# A nanobody against the bleomycin resistance protein

The target was the bacterial bleomycin resistance protein: MNASRMNPILPVSDLPHVVAVLTSILGRRATFVDGERWAQFDLGGGRLALAAGGAAEDGPALAVKVSRLDATVARLRADGYRVGDTGRGPHERSATVTVDGATGWSVVLYEPLEP

The starting nanobody, numbered sequentially rather than by an antibody scheme, was: QVQLQESGGGLVQAGGSLRLSCAASGSISSVNLMGWYRQAPGKEREFVAGITTDGIALYADSVKGRFTISRDNAKNTVYLQMNSLKPEDTAVYYCAVVRVDLLYGGYLLDESDAYWGQGTQVTVSS

Folding the sequences together gives this model.
Amino acid sequence: MNASRMNPILPVSDLPHVVAVLTSILGRRATFVDGERWAQFDLGGGRLALAAGGAAEDGPALAVKVSRLDATVARLRADGYRVGDTGRGPHERSATVTVDGATGWSVVLYEPLEP
Amino acid sequence: QVQLQESGGGLVQAGGSLRLSCAASGSISSVNLMGWYRQAPGKEREFVAGITTDGIALYADSVKGRFTISRDNAKNTVYLQMNSLKPEDTAVYYCAVVRVDLLYGGYLLDESDAYWGQGTQVTVSS
Repeated sequence: MNASRMNPILPVSDLPHVVAVLTSILGRRATFVDGERWAQFDLGGGRLALAAGGAAEDGPALAVKVSRLDATVARLRADGYRVGDTGRGPHERSATVTVDGATGWSVVLYEPLEP
Repeated sequence: QVQLQESGGGLVQAGGSLRLSCAASGSISSVNLMGWYRQAPGKEREFVAGITTDGIALYADSVKGRFTISRDNAKNTVYLQMNSLKPEDTAVYYCAVVRVDLLYGGYLLDESDAYWGQGTQVTVSS
């Protein structure tokens, strides 16, 4: 199976407030909070990230962990979908798929780097 | 292959302190976090604290300010100093090596292929 995890990433302007609201709604504390810039929640196998500050500038995303990034990108392009250039971060390679340009969110495919 | 050995658990009164240690044998990649999860009876295993190879510490909200994680990279060993212990901290504590995905400058823990120790019991009496 190529895809192994979906991770919604939601931009927020006031991280402590949103963490408090979600804690109340979910009845569960954040898995961790990193300053006022990032938080992770886990519930029932689902994972949600909240991004604030500079991290929020990339907008809403559904981050999908894949094992075969280059093949997936090639297939999407062959089928006519817009996929940006493959980038490299410290832990993963990634590419952004434009799904709905009008709503401003995207799918970010990422493949972990082997050490 | 990574093998993990925990030590330092035990019985302590509420308000007390314990220090856990975990030594890893084998190579720990820069894409991993080494740290601690815990599991109380009848509950899911939950993240407690972890530290990256370059020293970034992450804490569960429930332990932040009371627990401190540190790492000796030369010995591949992490330490968890647990202060102001509460009965709710009672659990089996597992050392773990877990993949960290870095997206949008944030951390996503991925336990799918984690290495786990055998666990050490911490019991906090009221």

Nothing was measured in a laboratory: every structure and outcome was a computed prediction.

## CDR3 along the target's strands

Trial 1 changed the binder's arginine 99 to phenylalanine, leucine 108 to glycine and leucine 109 to glutamine. The modelled interface deteriorated sharply against the starting design, which remained the reference, meaning the best design so far. Binder Leu108 had rested against target Asn7, Trp38 and Arg47, Leu109 against target Phe32, and Arg99 against target Pro112. Lost hydrophobic packing was a plausible cause, but the variant could not be placed reliably.

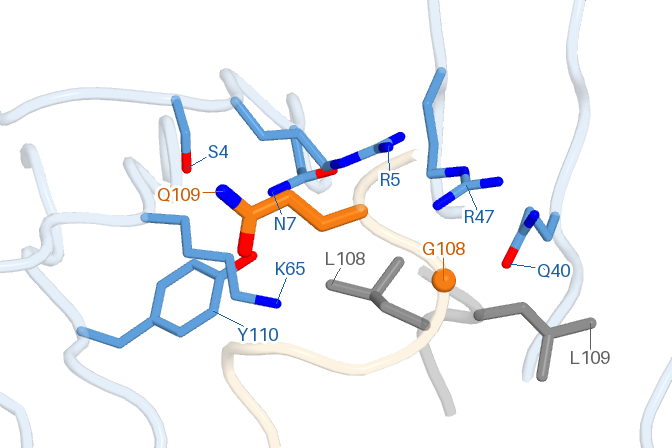
Leucine 108 to glycine and leucine 109 to glutamine, overlaid on the earlier pose, with old side chains gray, new ones orange and target residues, including Asn7, Gln40 and Arg47, blue. Throughout, dashed lines are the polar contacts of just the one model drawn; the text counts only contacts that most of the models share.

Trial 2 swapped tyrosine 107 to phenylalanine and leucine 109 to aspartate. The pair was expected to reduce affinity greatly and was dropped. Both original residues had touched target Phe32. A carboxylate would probably suit that aromatic surface poorly, though no dependable pose showed the new contacts.

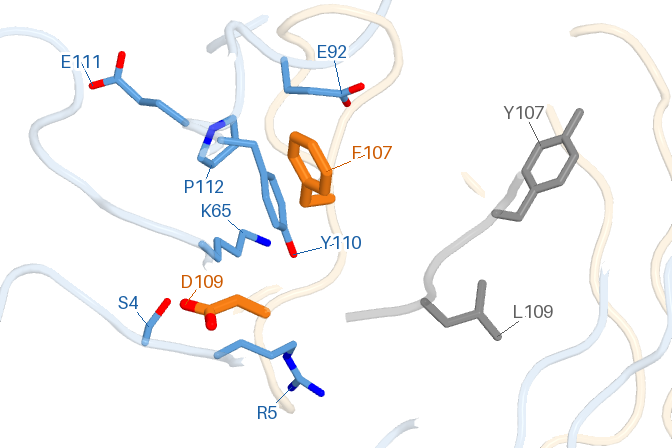
Tyrosine 107 to phenylalanine and leucine 109 to aspartate, overlaid on the earlier pose, with target Arg5, Lys65 and Tyr110.

## CDR1 and the start of CDR3

Trial 3 combined asparagine 32 to arginine, valine 100 to isoleucine and aspartate 101 to valine. The modelled interface improved, and this design became the reference. Binder Arg32 hydrogen-bonded to the backbone of target Pro115, whereas asparagine had lacked a steady partner, and Ile100 stayed against target His91. Binder Asp101 had formed a salt bridge with target Lys65 but sat near the like charge of target Glu92; valine instead packed against target Glu92 and Tyr110. Relief of that repulsion may have helped, although no swap was tested alone.

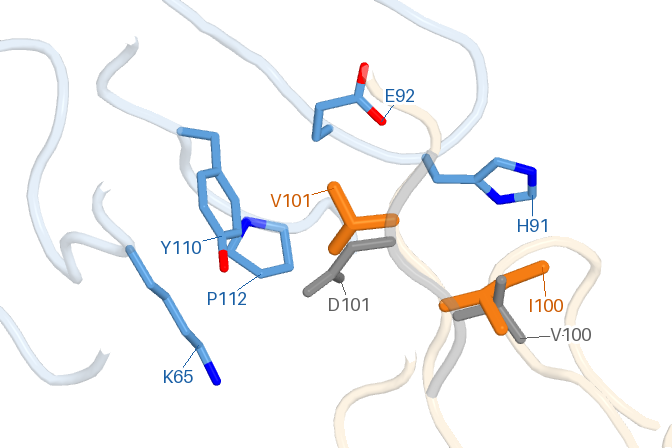
Valine 100 to isoleucine and aspartate 101 to valine, with target Lys65, His91, Glu92 and Tyr110.

In trial 4, valine 31 to tyrosine was expected to reduce affinity and was not kept. Valine had touched target Glu114, and the larger ring also reached target His91 and Leu113. However, binder Arg32 exchanged its bond to target Pro115 for a salt bridge with target Glu114, and binder Leu102 left target His91. The added bulk may have unsettled its neighbours.

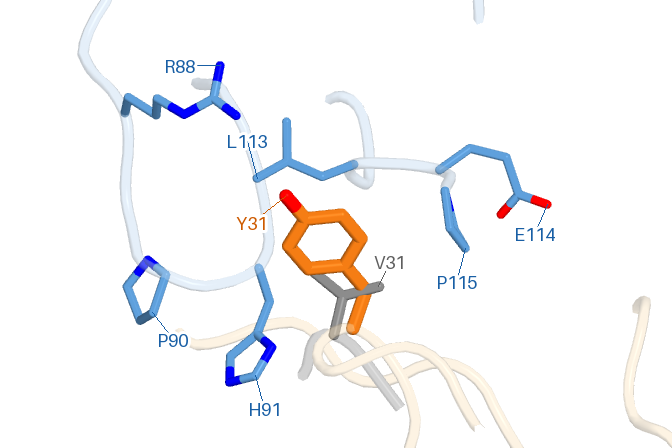
Valine 31 to tyrosine, with target His91, Leu113 and Glu114.

## CDR2 and the flanks of CDR3

Trial 5 changed isoleucine 56 to histidine. This swap was expected to enhance affinity and entered the reference. Isoleucine had made no lasting contact, whereas histidine lay against target Asp34 and hydrogen-bonded to it. A compact hydrogen-bond donor apparently suited the carboxylate. Binder Leu109 also gained packing against target Gln40.

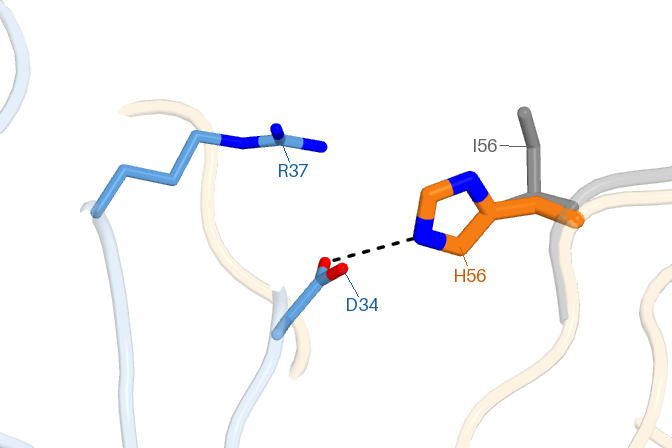
Isoleucine 56 to histidine, with target Asp34 and Arg37.

Trial 6 paired arginine 99 to histidine with serine 112 to tryptophan. The modelled interface deteriorated, so the reference stood. Binder Arg99 had bonded to the backbone of target Leu113, Glu114 and Pro115; the shorter histidine bonded to target Lys65 instead. Binder Trp112 traded serine's hydrogen bond to that lysine for packing against target Arg5 and Gly46. The new contacts seemingly did not repay the lost polar ones.

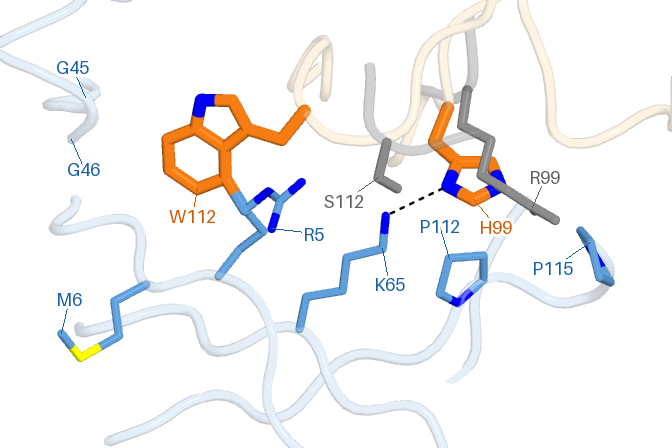
Arginine 99 to histidine and serine 112 to tryptophan, with target Arg5, Lys65 and Pro112.

Trial 7 introduced histidine 56 to asparagine and leucine 102 to tyrosine. Together they were expected to reduce affinity substantially, and neither was retained. Binder Asn56 lost the hold on target Asp34, while Tyr102 kept leucine's contacts with target Pro90 and Glu92 but not His91. Either loss could have contributed.

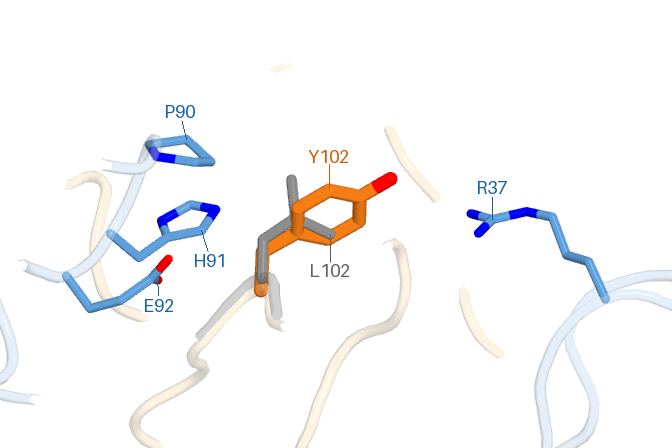
Leucine 102 to tyrosine, with target Pro90, His91 and Glu92.

Trial 8 changed valine 31 to histidine, valine 101 to tryptophan and aspartate 110 to glutamine. The modelled interface deteriorated severely, and the variant was discarded. Binder Asp110 had formed salt bridges with target Arg5 and Lys65, which neutral glutamine could not reproduce, and both valines had lain against the target, where larger rings might crowd. Without a trustworthy pose, these explanations remained conjecture.

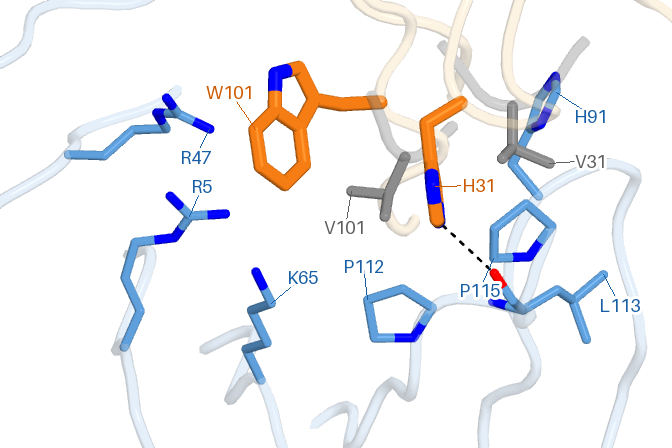
Valine 31 to histidine and valine 101 to tryptophan, with target Lys65, His91 and Pro112.

With histidine 56 to tyrosine in trial 9, the modelled interface deteriorated, and histidine stayed. Tyrosine preserved both the packing and the hydrogen bond with target Asp34, so local contacts did not explain the result. Distant losses, including the bond from binder Ser112 to target Lys65, hinted at a shifted fit.

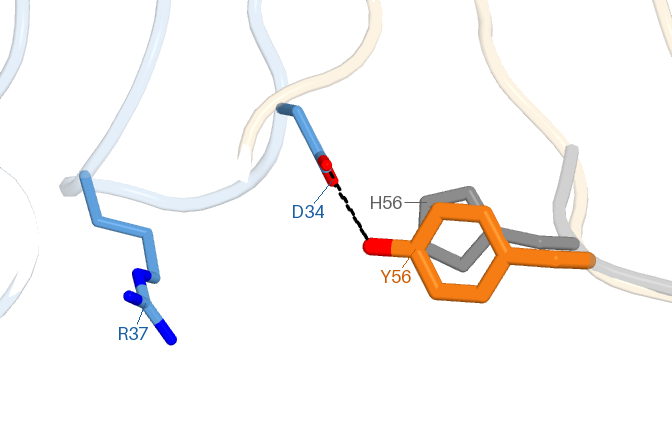
Histidine 56 to tyrosine, with target Asp34 and Arg37.

## The target's loops and basic patch

Trial 10 swapped isoleucine 100 to leucine and tyrosine 104 to arginine. The modelled interface improved, and both joined the reference. Binder Leu100 kept the packing against target His91 and added a hydrogen bond to it through its own backbone. Binder Tyr104 had nestled among target Ile9, Trp38, Asp58, Ala61 and Val108; arginine lay along target Asp58 and bonded to the backbone there and at Gly59. A long, positive donor plausibly suited this acidic loop, but the two swaps' contributions could not be separated.

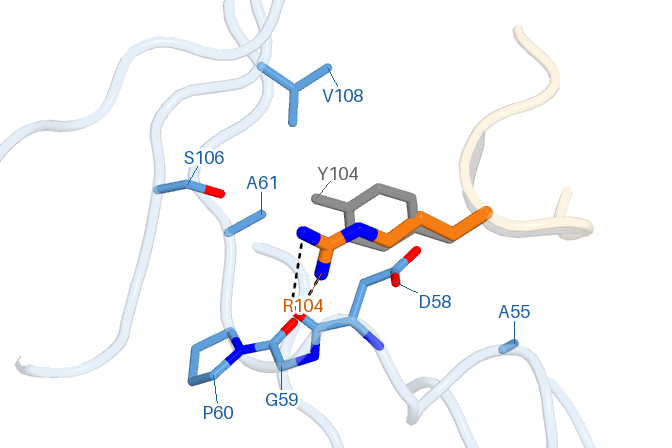
Tyrosine 104 to arginine, with target Asp58, Gly59 and Ala61.

Trial 11 combined serine 29 to glycine, leucine 100 to proline and serine 112 to methionine. The set was expected to reduce affinity and was left behind. Binder Gly29 only grazed target Pro115. Binder Pro100, which has no backbone amide hydrogen, lost the hydrogen bond to target His91, and Met112 leaned on target Arg5 instead of bonding to target Lys65. Those missing bonds were a likely cost.

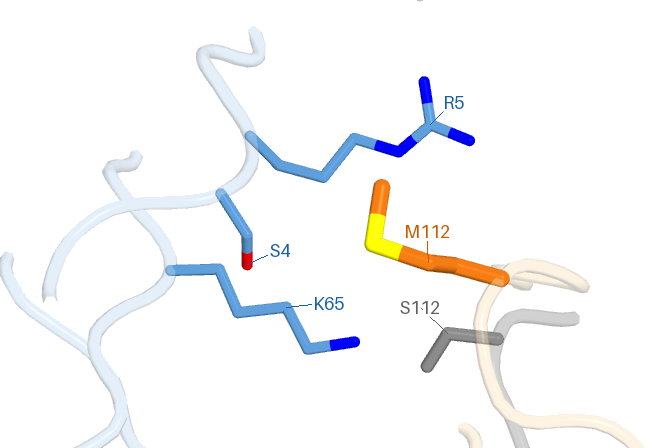
Serine 112 to methionine, with target Ser4, Arg5 and Lys65.

Trial 12 joined valine 31 to tyrosine with serine 112 to aspartate. The modelled interface was essentially unchanged in quality, and the reference was kept. Binder Tyr31 again spread from target His91 to Leu113 and Glu114, while Asp112 replaced serine's hydrogen bond with salt bridges to target Arg5 and Lys65. These may have offset the tyrosine's cost, although trial 4 had used a different reference.

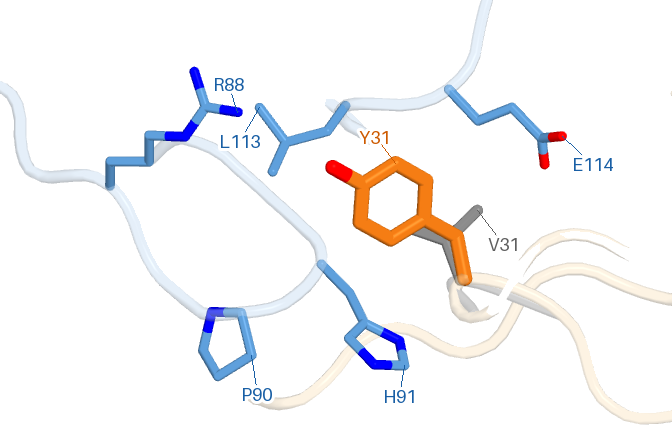
Valine 31 to tyrosine, with target Pro90, His91, Leu113 and Glu114.

Trial 13 changed arginine 104 to serine and glycine 106 to methionine. The modelled interface deteriorated markedly, and both were rejected. Binder Ser104 still bonded to target Asp58 but lost arginine's grip on the loop backbone. Where glycine had scarcely met the target, methionine pressed against target Ile9, Trp38, Ala51 and Ala55, and neighbouring binder Gly105 lost its bond to target Arg37. Shorter reach at 104 or a distorted turn at 106 could have been responsible.

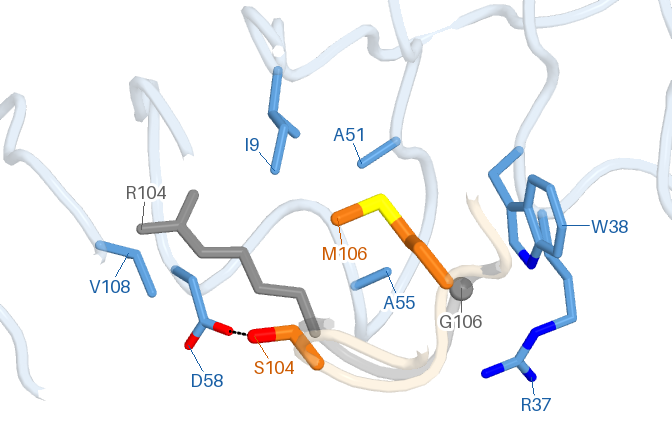
Arginine 104 to serine and glycine 106 to methionine, with target Ile9, Trp38 and Asp58.

## Around the target's Phe32 and Tyr110

In trial 14, leucine 58 to tryptophan and leucine 109 to tyrosine were expected to reduce affinity steeply, leaving the reference in place. Both leucines had contacted target Phe32. The aromatic replacements may have been too large to share that surface, but the variant's placement was too uncertain to tell.

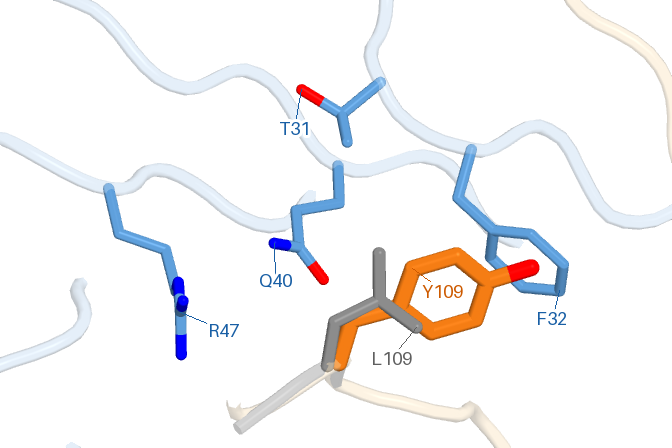
Leucine 109 to tyrosine, with target Phe32, Gln40 and Arg47.

Trial 15 swapped arginine 99 to histidine, valine 101 to glutamate and leucine 109 to glutamine. The modelled interface deteriorated greatly, and none was adopted. Binder His99 still touched target Pro112. Binder Glu101 gained a salt bridge with target Lys65, yet returned negative charge to the position neutralized in trial 3. Binder Gln109 kept its backbone bonds and its contact with target Phe32 but lost packing against target Gln40. Polar replacements for two aliphatic residues may have outweighed the salt bridge.

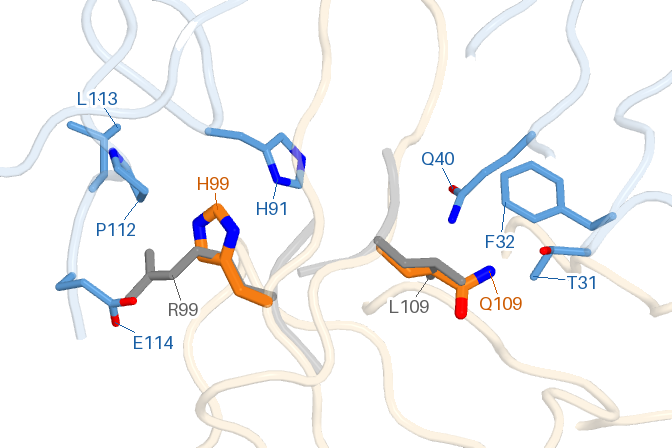
Arginine 99 to histidine and leucine 109 to glutamine, with target Phe32, Gln40 and Pro112.

## The interface as a whole

The best design was the reference from trial 10, whose modelled interface had improved greatly over the start. It carried Arg32, His56, Leu100, Val101 and Arg104: QVQLQESGGGLVQAGGSLRLSCAASGSISSVRLMGWYRQAPGKEREFVAGITTDGHALYADSVKGRFTISRDNAKNTVYLQMNSLKPEDTAVYYCAVVRLVLLRGGYLLDESDAYWGQGTQVTVSS

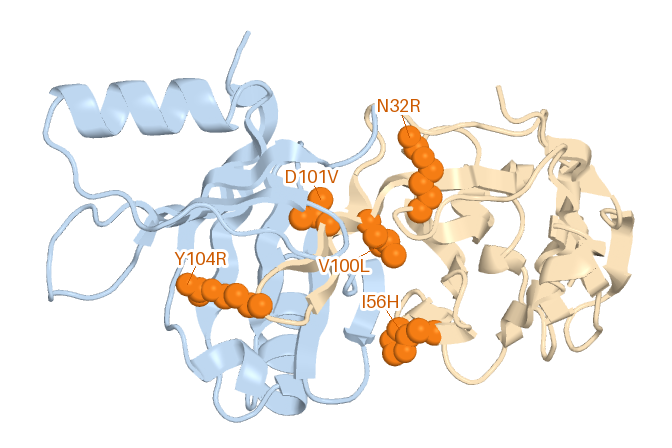
The final complex, with the target pale blue, the binder pale orange and side chains that differ from the start as orange spheres.

The predictions favored a binder whose CDR3 carried most of the interface, with aliphatic side chains of moderate size: Leu100 and Leu102 at target His91, Val101 at target Tyr110, Leu108 at target Asn7, and Leu109, alongside CDR2's Leu58, at target Phe32.

Around these, they favored matched polar groups: binder Arg104 at the target's Asp58 loop, Arg32 at target Pro115, Asp110 at target Arg5 and Lys65, and a small polar residue at binder position 112. Binder His56, facing target Asp34, was the only gain traced to a single swap.

The predictions disfavored tyrosine on its own at binder position 31 or 56. Less certainly, because the swaps came in combinations, they disfavored replacing binder Arg99, putting proline at 100, or adding bulk at 58, 101, 102, 106 or 112. Above all, they favored keeping binder Leu109, since every variant without it fared far worse, though each also carried other swaps.